# Side-chain substitutions in a minibinder against a CENP-V/GFA domain-containing protein

A tryptophan in a loop near the C terminus is the most distinctive residue of this site on the target, a CENP-V/GFA domain-containing protein. It meets the middle helix of an 83-residue, three-helix minibinder. None of the binders described here has been made or assayed, and both their structures and their binding outcomes are computed.

Target sequence: MTKTYTGSCHCGAVRFEADIDLSKGTFKCNCSICTKSRNWLAMVKPEAFRLLKGEADLADYQFGRKVIHHLFCRHCGIHPFGWADSPDFGGKGYAVNILSLDDVPEKELVDAPVTYTDGRNDNWKEPPTETRYL

Starting binder sequence: GPEALRRLDQRMKNLVDGQAGQMTEPMLAWIMAQIYDQAADDGENFTEEERERLRKKSKRLRKRHRRLRREAERRRAAEAAAQ

Folding the sequences together gives this model.
Amino acid sequence: MTKTYTGSCHCGAVRFEADIDLSKGTFKCNCSICTKSRNWLAMVKPEAFRLLKGEADLADYQFGRKVIHHLFCRHCGIHPFGWADSPDFGGKGYAVNILSLDDVPEKELVDAPVTYTDGRNDNWKEPPTETRYL
Amino acid sequence: GPEALRRLDQRMKNLVDGQAGQMTEPMLAWIMAQIYDQAADDGENFTEEERERLRKKSKRLRKRHRRLRREAERRRAAEAAAQ
Repeated sequence: MTKTYTGSCHCGAVRFEADIDLSKGTFKCNCSICTKSRNWLAMVKPEAFRLLKGEADLADYQFGRKVIHHLFCRHCGIHPFGWADSPDFGGKGYAVNILSLDDVPEKELVDAPVTYTDGRNDNWKEPPTETRYL
Repeated sequence: GPEALRRLDQRMKNLVDGQAGQMTEPMLAWIMAQIYDQAADDGENFTEEERERLRKKSKRLRKRHRRLRREAERRRAAEAAAQ
């Protein structure tokens, strides 16, 4: 069932809302940006995402093809979400770090399905051999 | 081999079933094509006949992705013109 969550960085400068059904799937990847950011992601359509506070406090890191906007709070360094707008993805979308969501019952986190991707090796045909540290 | 095909089919099913409400169609088509392309390059686990079939699956998905990508480009252009 889709729920409305409030999310934030650590210092409170950035706040947002997102409508998410965590039972519909989440992602973890072993690539360097995801491990360094501790990304555990839910994909969110633009109509289901609302930035409430802190647009000026978000810094925007892009690399490679510069399609993905890896946003982080310039004050506390938390990566609460990112976005991309590409025809390859069907338009604009957000990736929300679900551990930046406030007050999520632990059971919802424990029960959320996780798709693991081996981005380190660009190997889509199988998950990483080790996922326990992700 | 049959075991490798079974693991691949299970990976594909898990991706589709676990992501049905979260991933866009073009994103899913692209990822599925990557899976089949990478499997088709794996001569250790797949026979040449199996790899040929995997290439055909990937080709259909790449065509599907290009069509969906063009549809998204048209929507993006239409939205920009309306602003």

In the starting model, binder helix 1 reaches target Phe27, Thr115 and the loop around Trp124. Helix 2 runs from target Phe89 to Trp124 and Lys125, and helix 3 lies against target Pro87 and Asp88. Each variant is built from and compared with the baseline, the best design so far. Substituted residues always belong to the binder, and the partners they touch belong to the target.

1. W30I+Q34V+I35K+R75T replaces three residues resting on target Trp124, along with Arg75, which hydrogen-bonds to the Gly90 backbone. Against the baseline, the variant is predicted to bind worse. Its placement is uncertain, but a disturbed seat for the target tryptophan is a plausible cause.

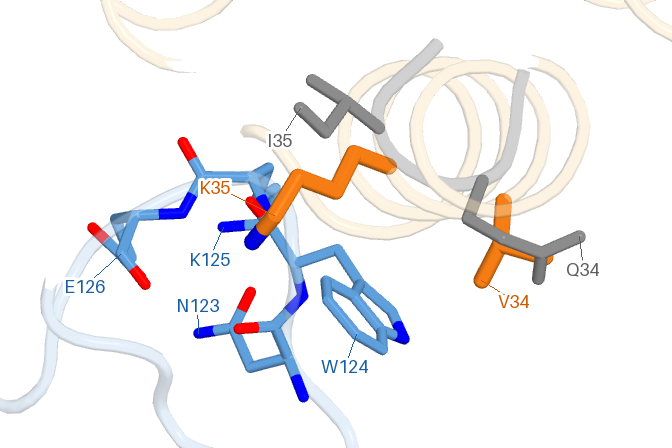
Q34V+I35K overlaid on the baseline pose, with old side chains gray, new ones orange and target residues, including Trp124 and Lys125, blue. Each close-up shows one of several predicted models, with close polar atoms joined by dashes; some don't hold up in repeat predictions, and the text doesn't count them.

2. Q22K+Q38F+R75Q changes three residues that hydrogen-bond to the target backbone: Gln22 at Asp21, Gln38 at Asp122, Trp124 and Lys125, and Arg75 at Gly90. Predicted binding moves sharply downward, and no reliable pose emerges. A phenyl ring cannot reproduce the bonds of the Gln38 amide, which may explain part of the loss.

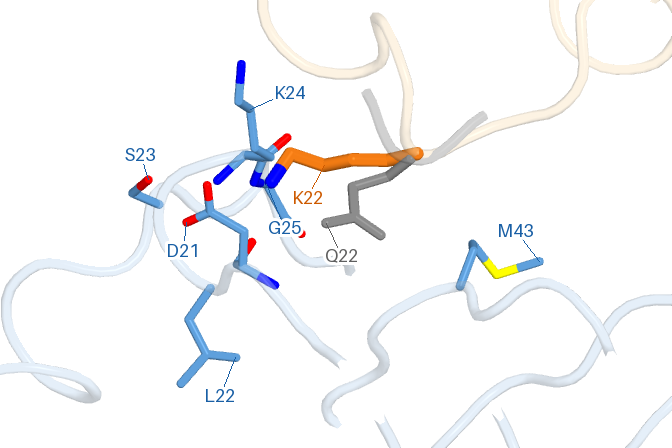
Q22K overlaid on the baseline pose near target Asp21 and Lys24.

3. H65F replaces a histidine that leans on target Asp88 and bonds to its backbone. In this variant, predicted recognition is far poorer. The new contacts are unresolved, but since both rings are aromatic, the missing polar nitrogens probably matter.

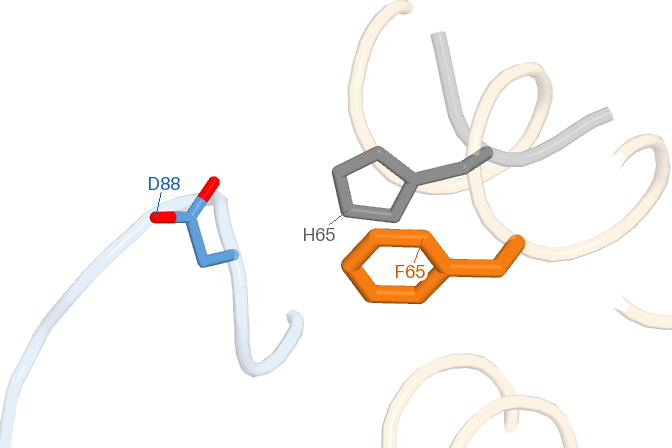
H65F beside target Asp88.

4. Q19N+D42K+E73K shortens Gln19, which touches target Thr26, Phe27 and Thr115, and reverses the charges of Asp42, salt-bridged to Lys125, and Glu73, resting on Pro87. The variant is predicted to be far worse than the baseline and has no dependable pose. Repulsion between binder Lys42 and target Lys125 is one likely contributor.

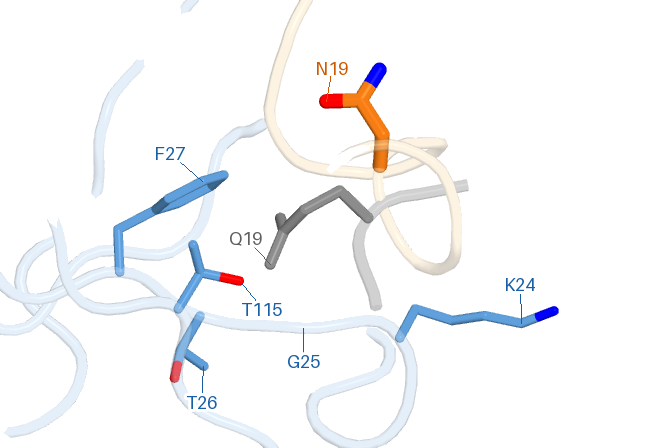
Q19N overlaid on the baseline pose near target Thr26, Phe27 and Thr115.

5. L15F+Q19R+I31L+Q34F alters Leu15, which grazes target Thr115, Gln19 against Phe27, and Ile31 and Gln34 against Trp124. Computed binding falls steeply. The binder cannot be placed with confidence, so crowding by the larger side chains remains a conjecture.

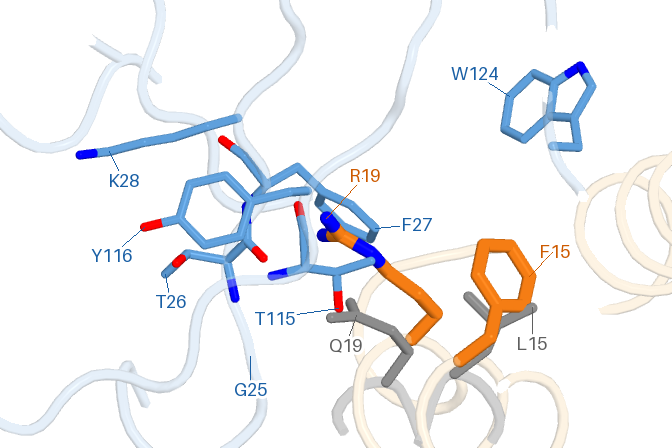
L15F+Q19R overlaid on the baseline pose near target Phe27 and Thr115.

6. R11L+G18K+Q22V+R76Y removes the bonds from Arg11 to the target backbone at Tyr116 and Trp124, and from Gln22 to Asp21. Gly18 and Arg76 only skim the target, near Gly25 and Asp85 respectively. Modelled recognition is much poorer, with no settled pose, possibly because aliphatic side chains cannot replace those bonds.

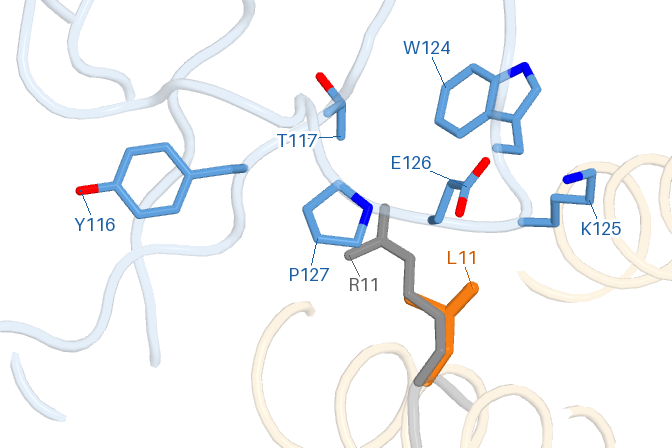
R11L overlaid on the baseline pose near target Tyr116 and Trp124.

7. P26A replaces a proline early in helix 2 that sits against target Phe89 and Gly90. Relative to the baseline, predicted binding is far worse, and the new contacts cannot be assigned. In this sequence, the proline's packing or rigidity may be needed to hold the binder near target Phe89.

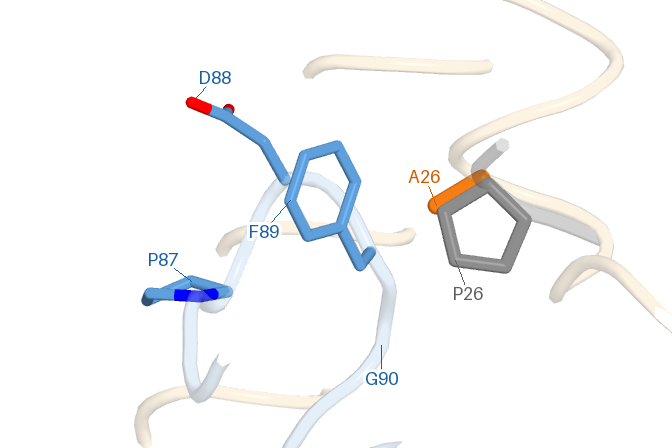
P26A overlaid on the baseline pose near target Phe89 and Gly90.

8. R11W+G18R+Q19F changes helix 1, where Arg11 bonds to target Tyr116 and Trp124, Gly18 brushes Lys24 and Gly25, and Gln19 bonds to Thr26 and Thr115. Predicted binding moves sharply upward, and the variant becomes the baseline. Trp11 keeps the backbone bond to target Trp124 and lies along Lys125 to Pro127, Arg18 meets Pro113, and Phe19 covers Phe27 and Thr115. Binder Gln22 shifts its bond from target Asp21 to Met43, while binder Met23 leaves Phe27. Broad aromatic packing, with the indole still donating a hydrogen bond, may explain the gain, although no substitution is isolated.

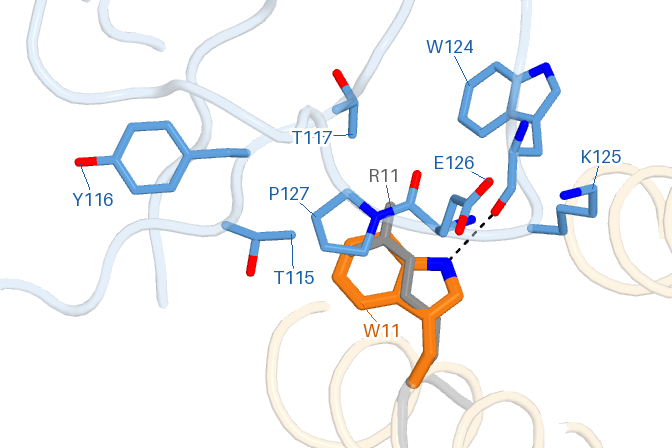
R11W beside target Trp124, Lys125, Glu126 and Pro127.

9. W11E+R18S+R76H replaces Trp11 on the target's Trp124 loop, Arg18 on Pro113, and Arg76, now salt-bridged to Asp85. Recognition is expected to be far poorer. No trustworthy pose is obtained, but glutamate would offer less surface than the indole and bring negative charge near target Glu126.

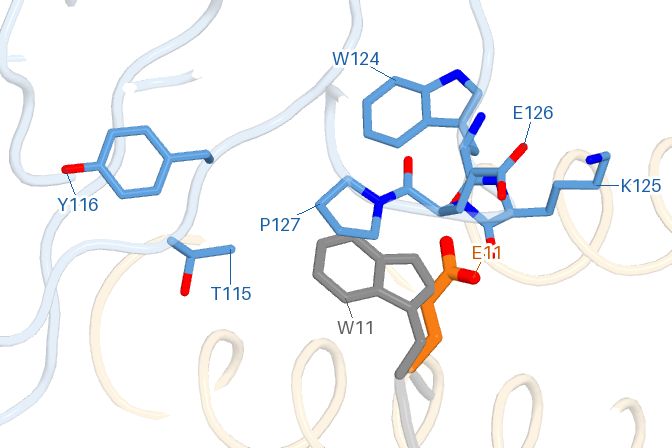
W11E overlaid on the baseline pose near target Trp124 and Glu126.

10. T24H changes a loop threonine that touches target Phe89 and bonds to its backbone. The variant is predicted to bind better than the baseline and replaces it. His24 contacts target Lys45, Phe89, Gly90 and Gly91 and bonds to the Lys92 backbone, while binder Arg18 gains a bond to Thr115. The imidazole apparently spans more of this glycine-rich surface while retaining a polar anchor.

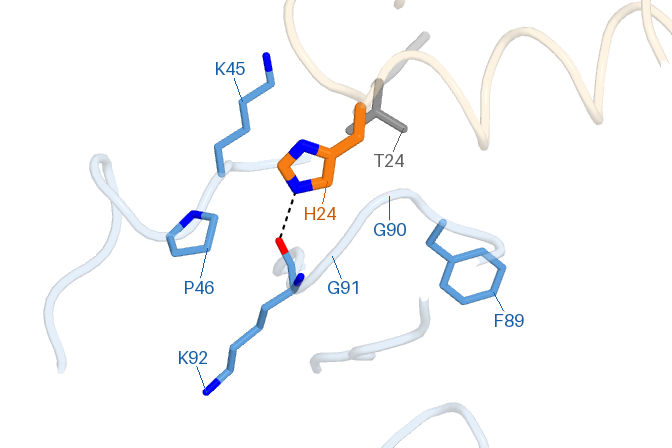
T24H among target Lys45, Phe89, Gly90, Gly91 and Lys92.

11. W11V+F19I+H24G+R76N takes rings away from the target's Trp124 loop, Phe27 and the stretch from Phe89 to Lys92, and removes the charge paired with Asp85. Computed binding drops steeply. The pose is undetermined, and lost packing at several patches is the likely explanation.

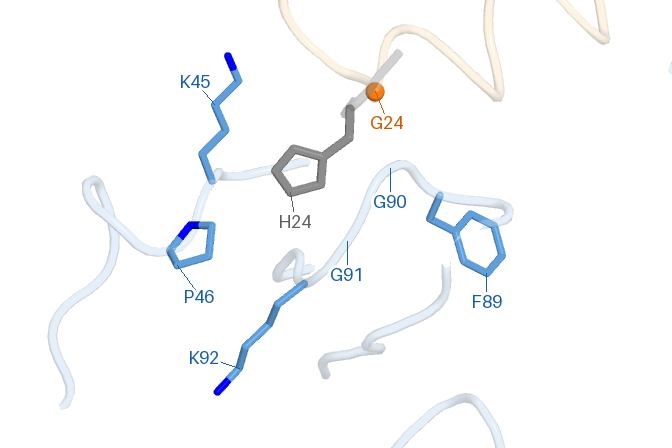
H24G near target Lys45, Phe89 and Lys92.

12. P26A again removes the proline on target Phe89 and Gly90, this time from the current baseline. Predicted recognition is essentially intact, and the baseline stays as it is. Ala26 makes only glancing contact. Binder Met27 and Ala72 pick up target Met43 and Pro87 respectively, and Arg18 trades Pro113 for a backbone bond to Val114. The substitutions adopted since variant 7 may have made the proline dispensable.

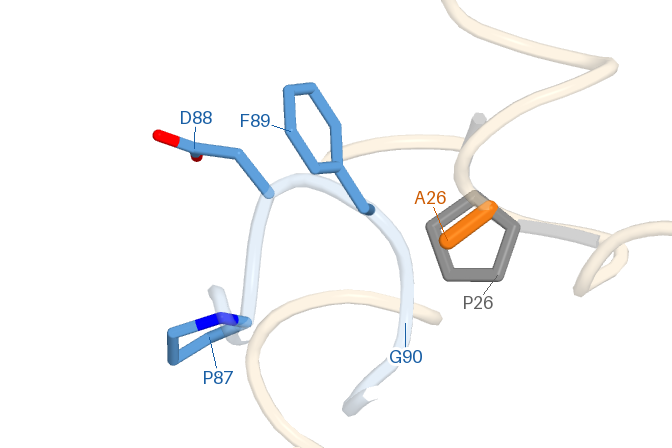
P26A beside target Pro87 to Gly90.

13. M27I+Q38R+R76K alters Met27 on target Phe89, Gln38 on the backbone of Asp122, Trp124 and Lys125, and Arg76 opposite Asp85. The variant is modelled as far worse than the baseline, without a clear pose. Arginine can donate hydrogen bonds, but probably cannot mimic the shorter amide, which also accepts them.

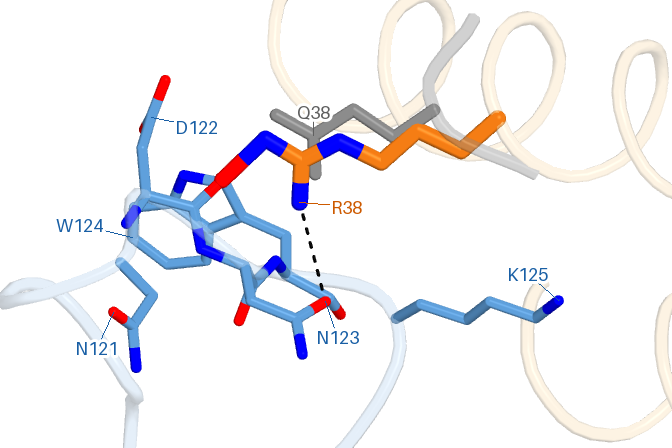
Q38R beside target Asp122, Trp124 and Lys125.

14. L8E+H24Q+I35F+Q38D changes Leu8, which scarcely reaches target Lys125, His24, bonded to Lys92, and Ile35 and Gln38, both against Trp124 and Lys125. The predicted direction of binding is strongly downward. The contacts are uncertain, though aspartate may be too short for the glutamine's role and lacks its donor group.

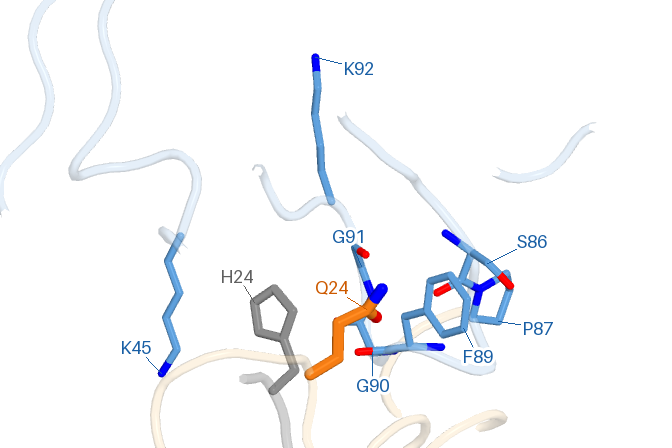
H24Q overlaid on the baseline pose near target Phe89 and Lys92.

15. L15S+R18Q+F19L shrinks Leu15, at the fringe of target Thr115, Arg18, on Pro113 and Thr115, and Phe19, on Phe27. Computed recognition is far poorer, and no convincing pose results. The smaller side chains may leave helix 1 underpacked against the target.

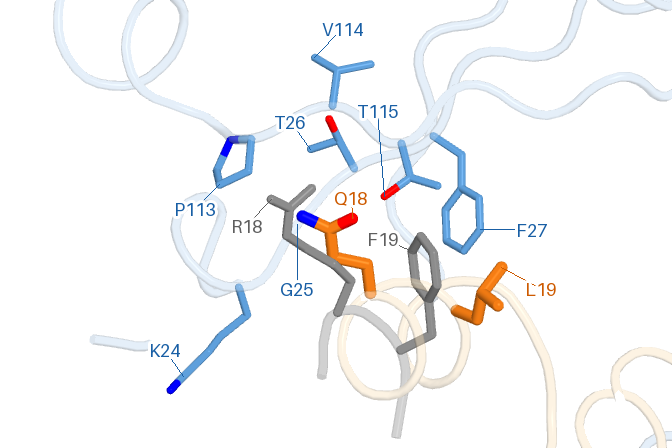
R18Q+F19L overlaid on the baseline pose near target Phe27, Pro113 and Thr115.

16. A39E places an acid where alanine lightly touches target Lys125. Compared with the baseline, predicted binding is worse. Glu39 lies against that lysine without forming a salt bridge. Binder Arg18, Phe19 and Gln22 gain contact with target Gly25, but Trp11 loses its packing on Thr115, Lys125 and Glu126, which probably outweighs those gains.

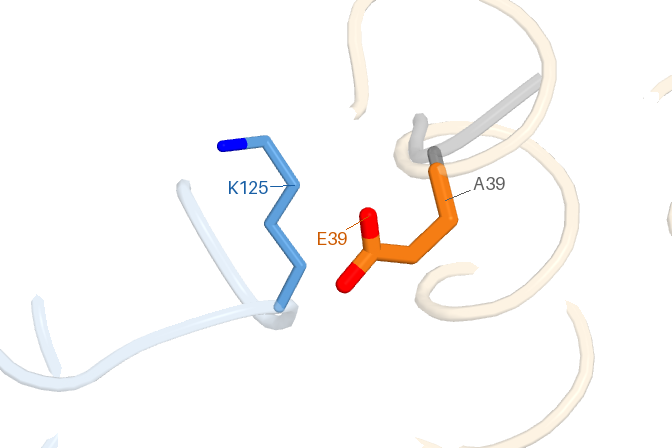
A39E beside target Lys125.

17. W30M replaces the binder tryptophan resting on target Trp124. Expected binding declines sharply. The binder has no well-defined position, suggesting that this baseline depends on the contact between the two indoles.

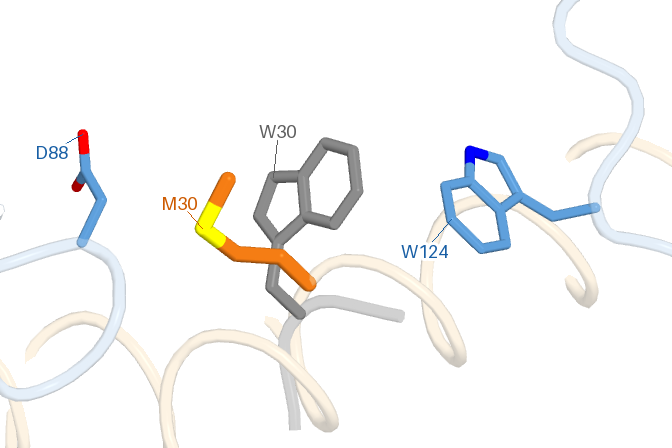
W30M overlaid on the baseline pose near target Asp88 and Trp124.

18. P26A+W30M+D37E+R76Q changes Pro26 on target Phe89 and Gly90, Trp30 on Trp124, Asp37, which has no stable partner, and Arg76, paired with Asp85. Predicted recognition is better, and the variant becomes the baseline. Met30 now rests on target Phe89, Ala26 and Gln76 make marginal contact, and Glu37 remains unengaged. Binder Met27, Ala72 and Arg75 regain target Met43, Pro87 and Gly90 respectively, while Arg18 leaves Pro113. Because P26A alone is neutral on this baseline and W30M alone is strongly harmful, the effects appear to depend on one another. Removing the proline may let helix 2 settle differently, but the contacts do not establish this.

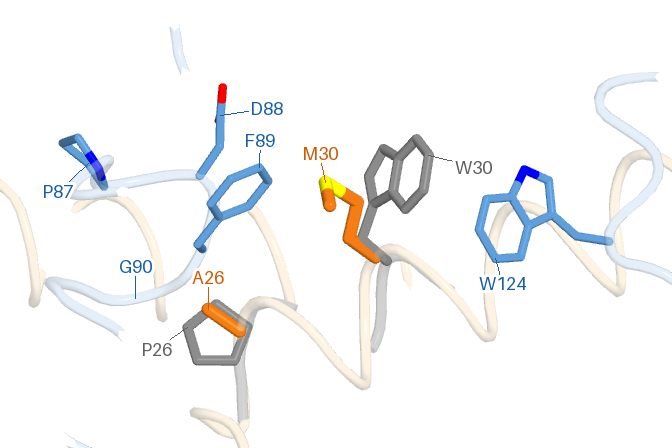
P26A+W30M near target Phe89, Gly90 and Trp124.

19. W11K+D17E+M27I replaces Trp11 on target Thr115 and the Trp124 loop, Asp17, which grazes Lys24, and Met27 on Met43 and Phe89. Against the baseline, the variant is predicted to be far worse, and its pose is unreliable. Loss of the indole may be responsible, as may the branched isoleucine shared with variant 13.

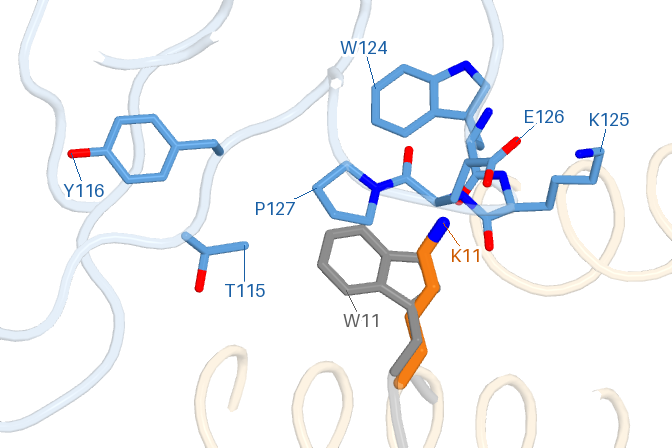
W11K overlaid on the baseline pose near target Thr115, Trp124 and Pro127.

The best design overall is variant 18, which is predicted to bind far better than the start and has a confidently modelled interface. It carries R11W+G18R+Q19F+T24H+P26A+W30M+D37E+R76Q.

Final binder sequence: GPEALRRLDQWMKNLVDRFAGQMHEAMLAMIMAQIYEQAADDGENFTEEERERLRKKSKRLRKRHRRLRREAERRQAAEAAAQ

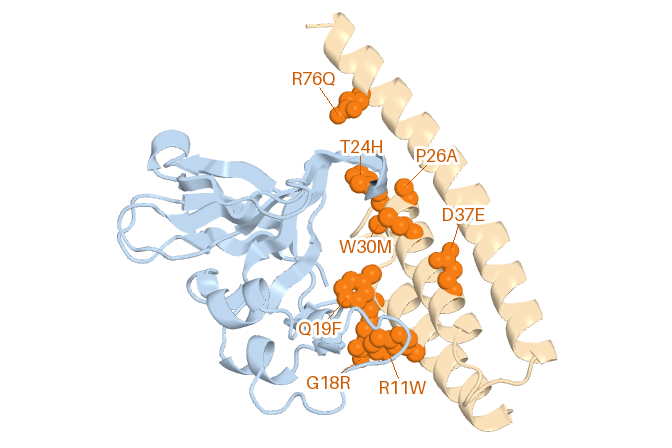
The final complex, with the target pale blue, the binder pale orange and side chains that differ from the start as orange spheres.

The predictions favor a binder that combines broad packing with hydrogen bonds to the target's exposed backbone. On helix 1, they favor Trp11 along the target's Trp124 loop, Arg18 near Gly25 and Thr115, and Phe19 against Phe27, supported as a group. Around target Asp88 to Lys92 they favor polar rings, with binder His24 and His65 each supported by a single substitution. Flexible, nonpolar Met27 and Met30 cover target Phe89, although Met30 is favored only alongside Ala26, Glu37 and Gln76.

The best model also retains binder Gln34 and Ile35 against target Trp124, the Gln38 amide on that loop's backbone, and salt bridges from binder Asp42 to target Lys125 and from binder Arg69 to target Asp88. None of these binder positions is tested alone. The predictions disfavor phenylalanine at 65, glutamate at 39 and W30M by itself. They also disfavor combinations that put smaller, nonaromatic side chains at 11 or 19, replace Gln38, put isoleucine at 27 or reverse the charge at 42. As positions 26 and 30 show, a substitution's predicted value depends on the sequence around it.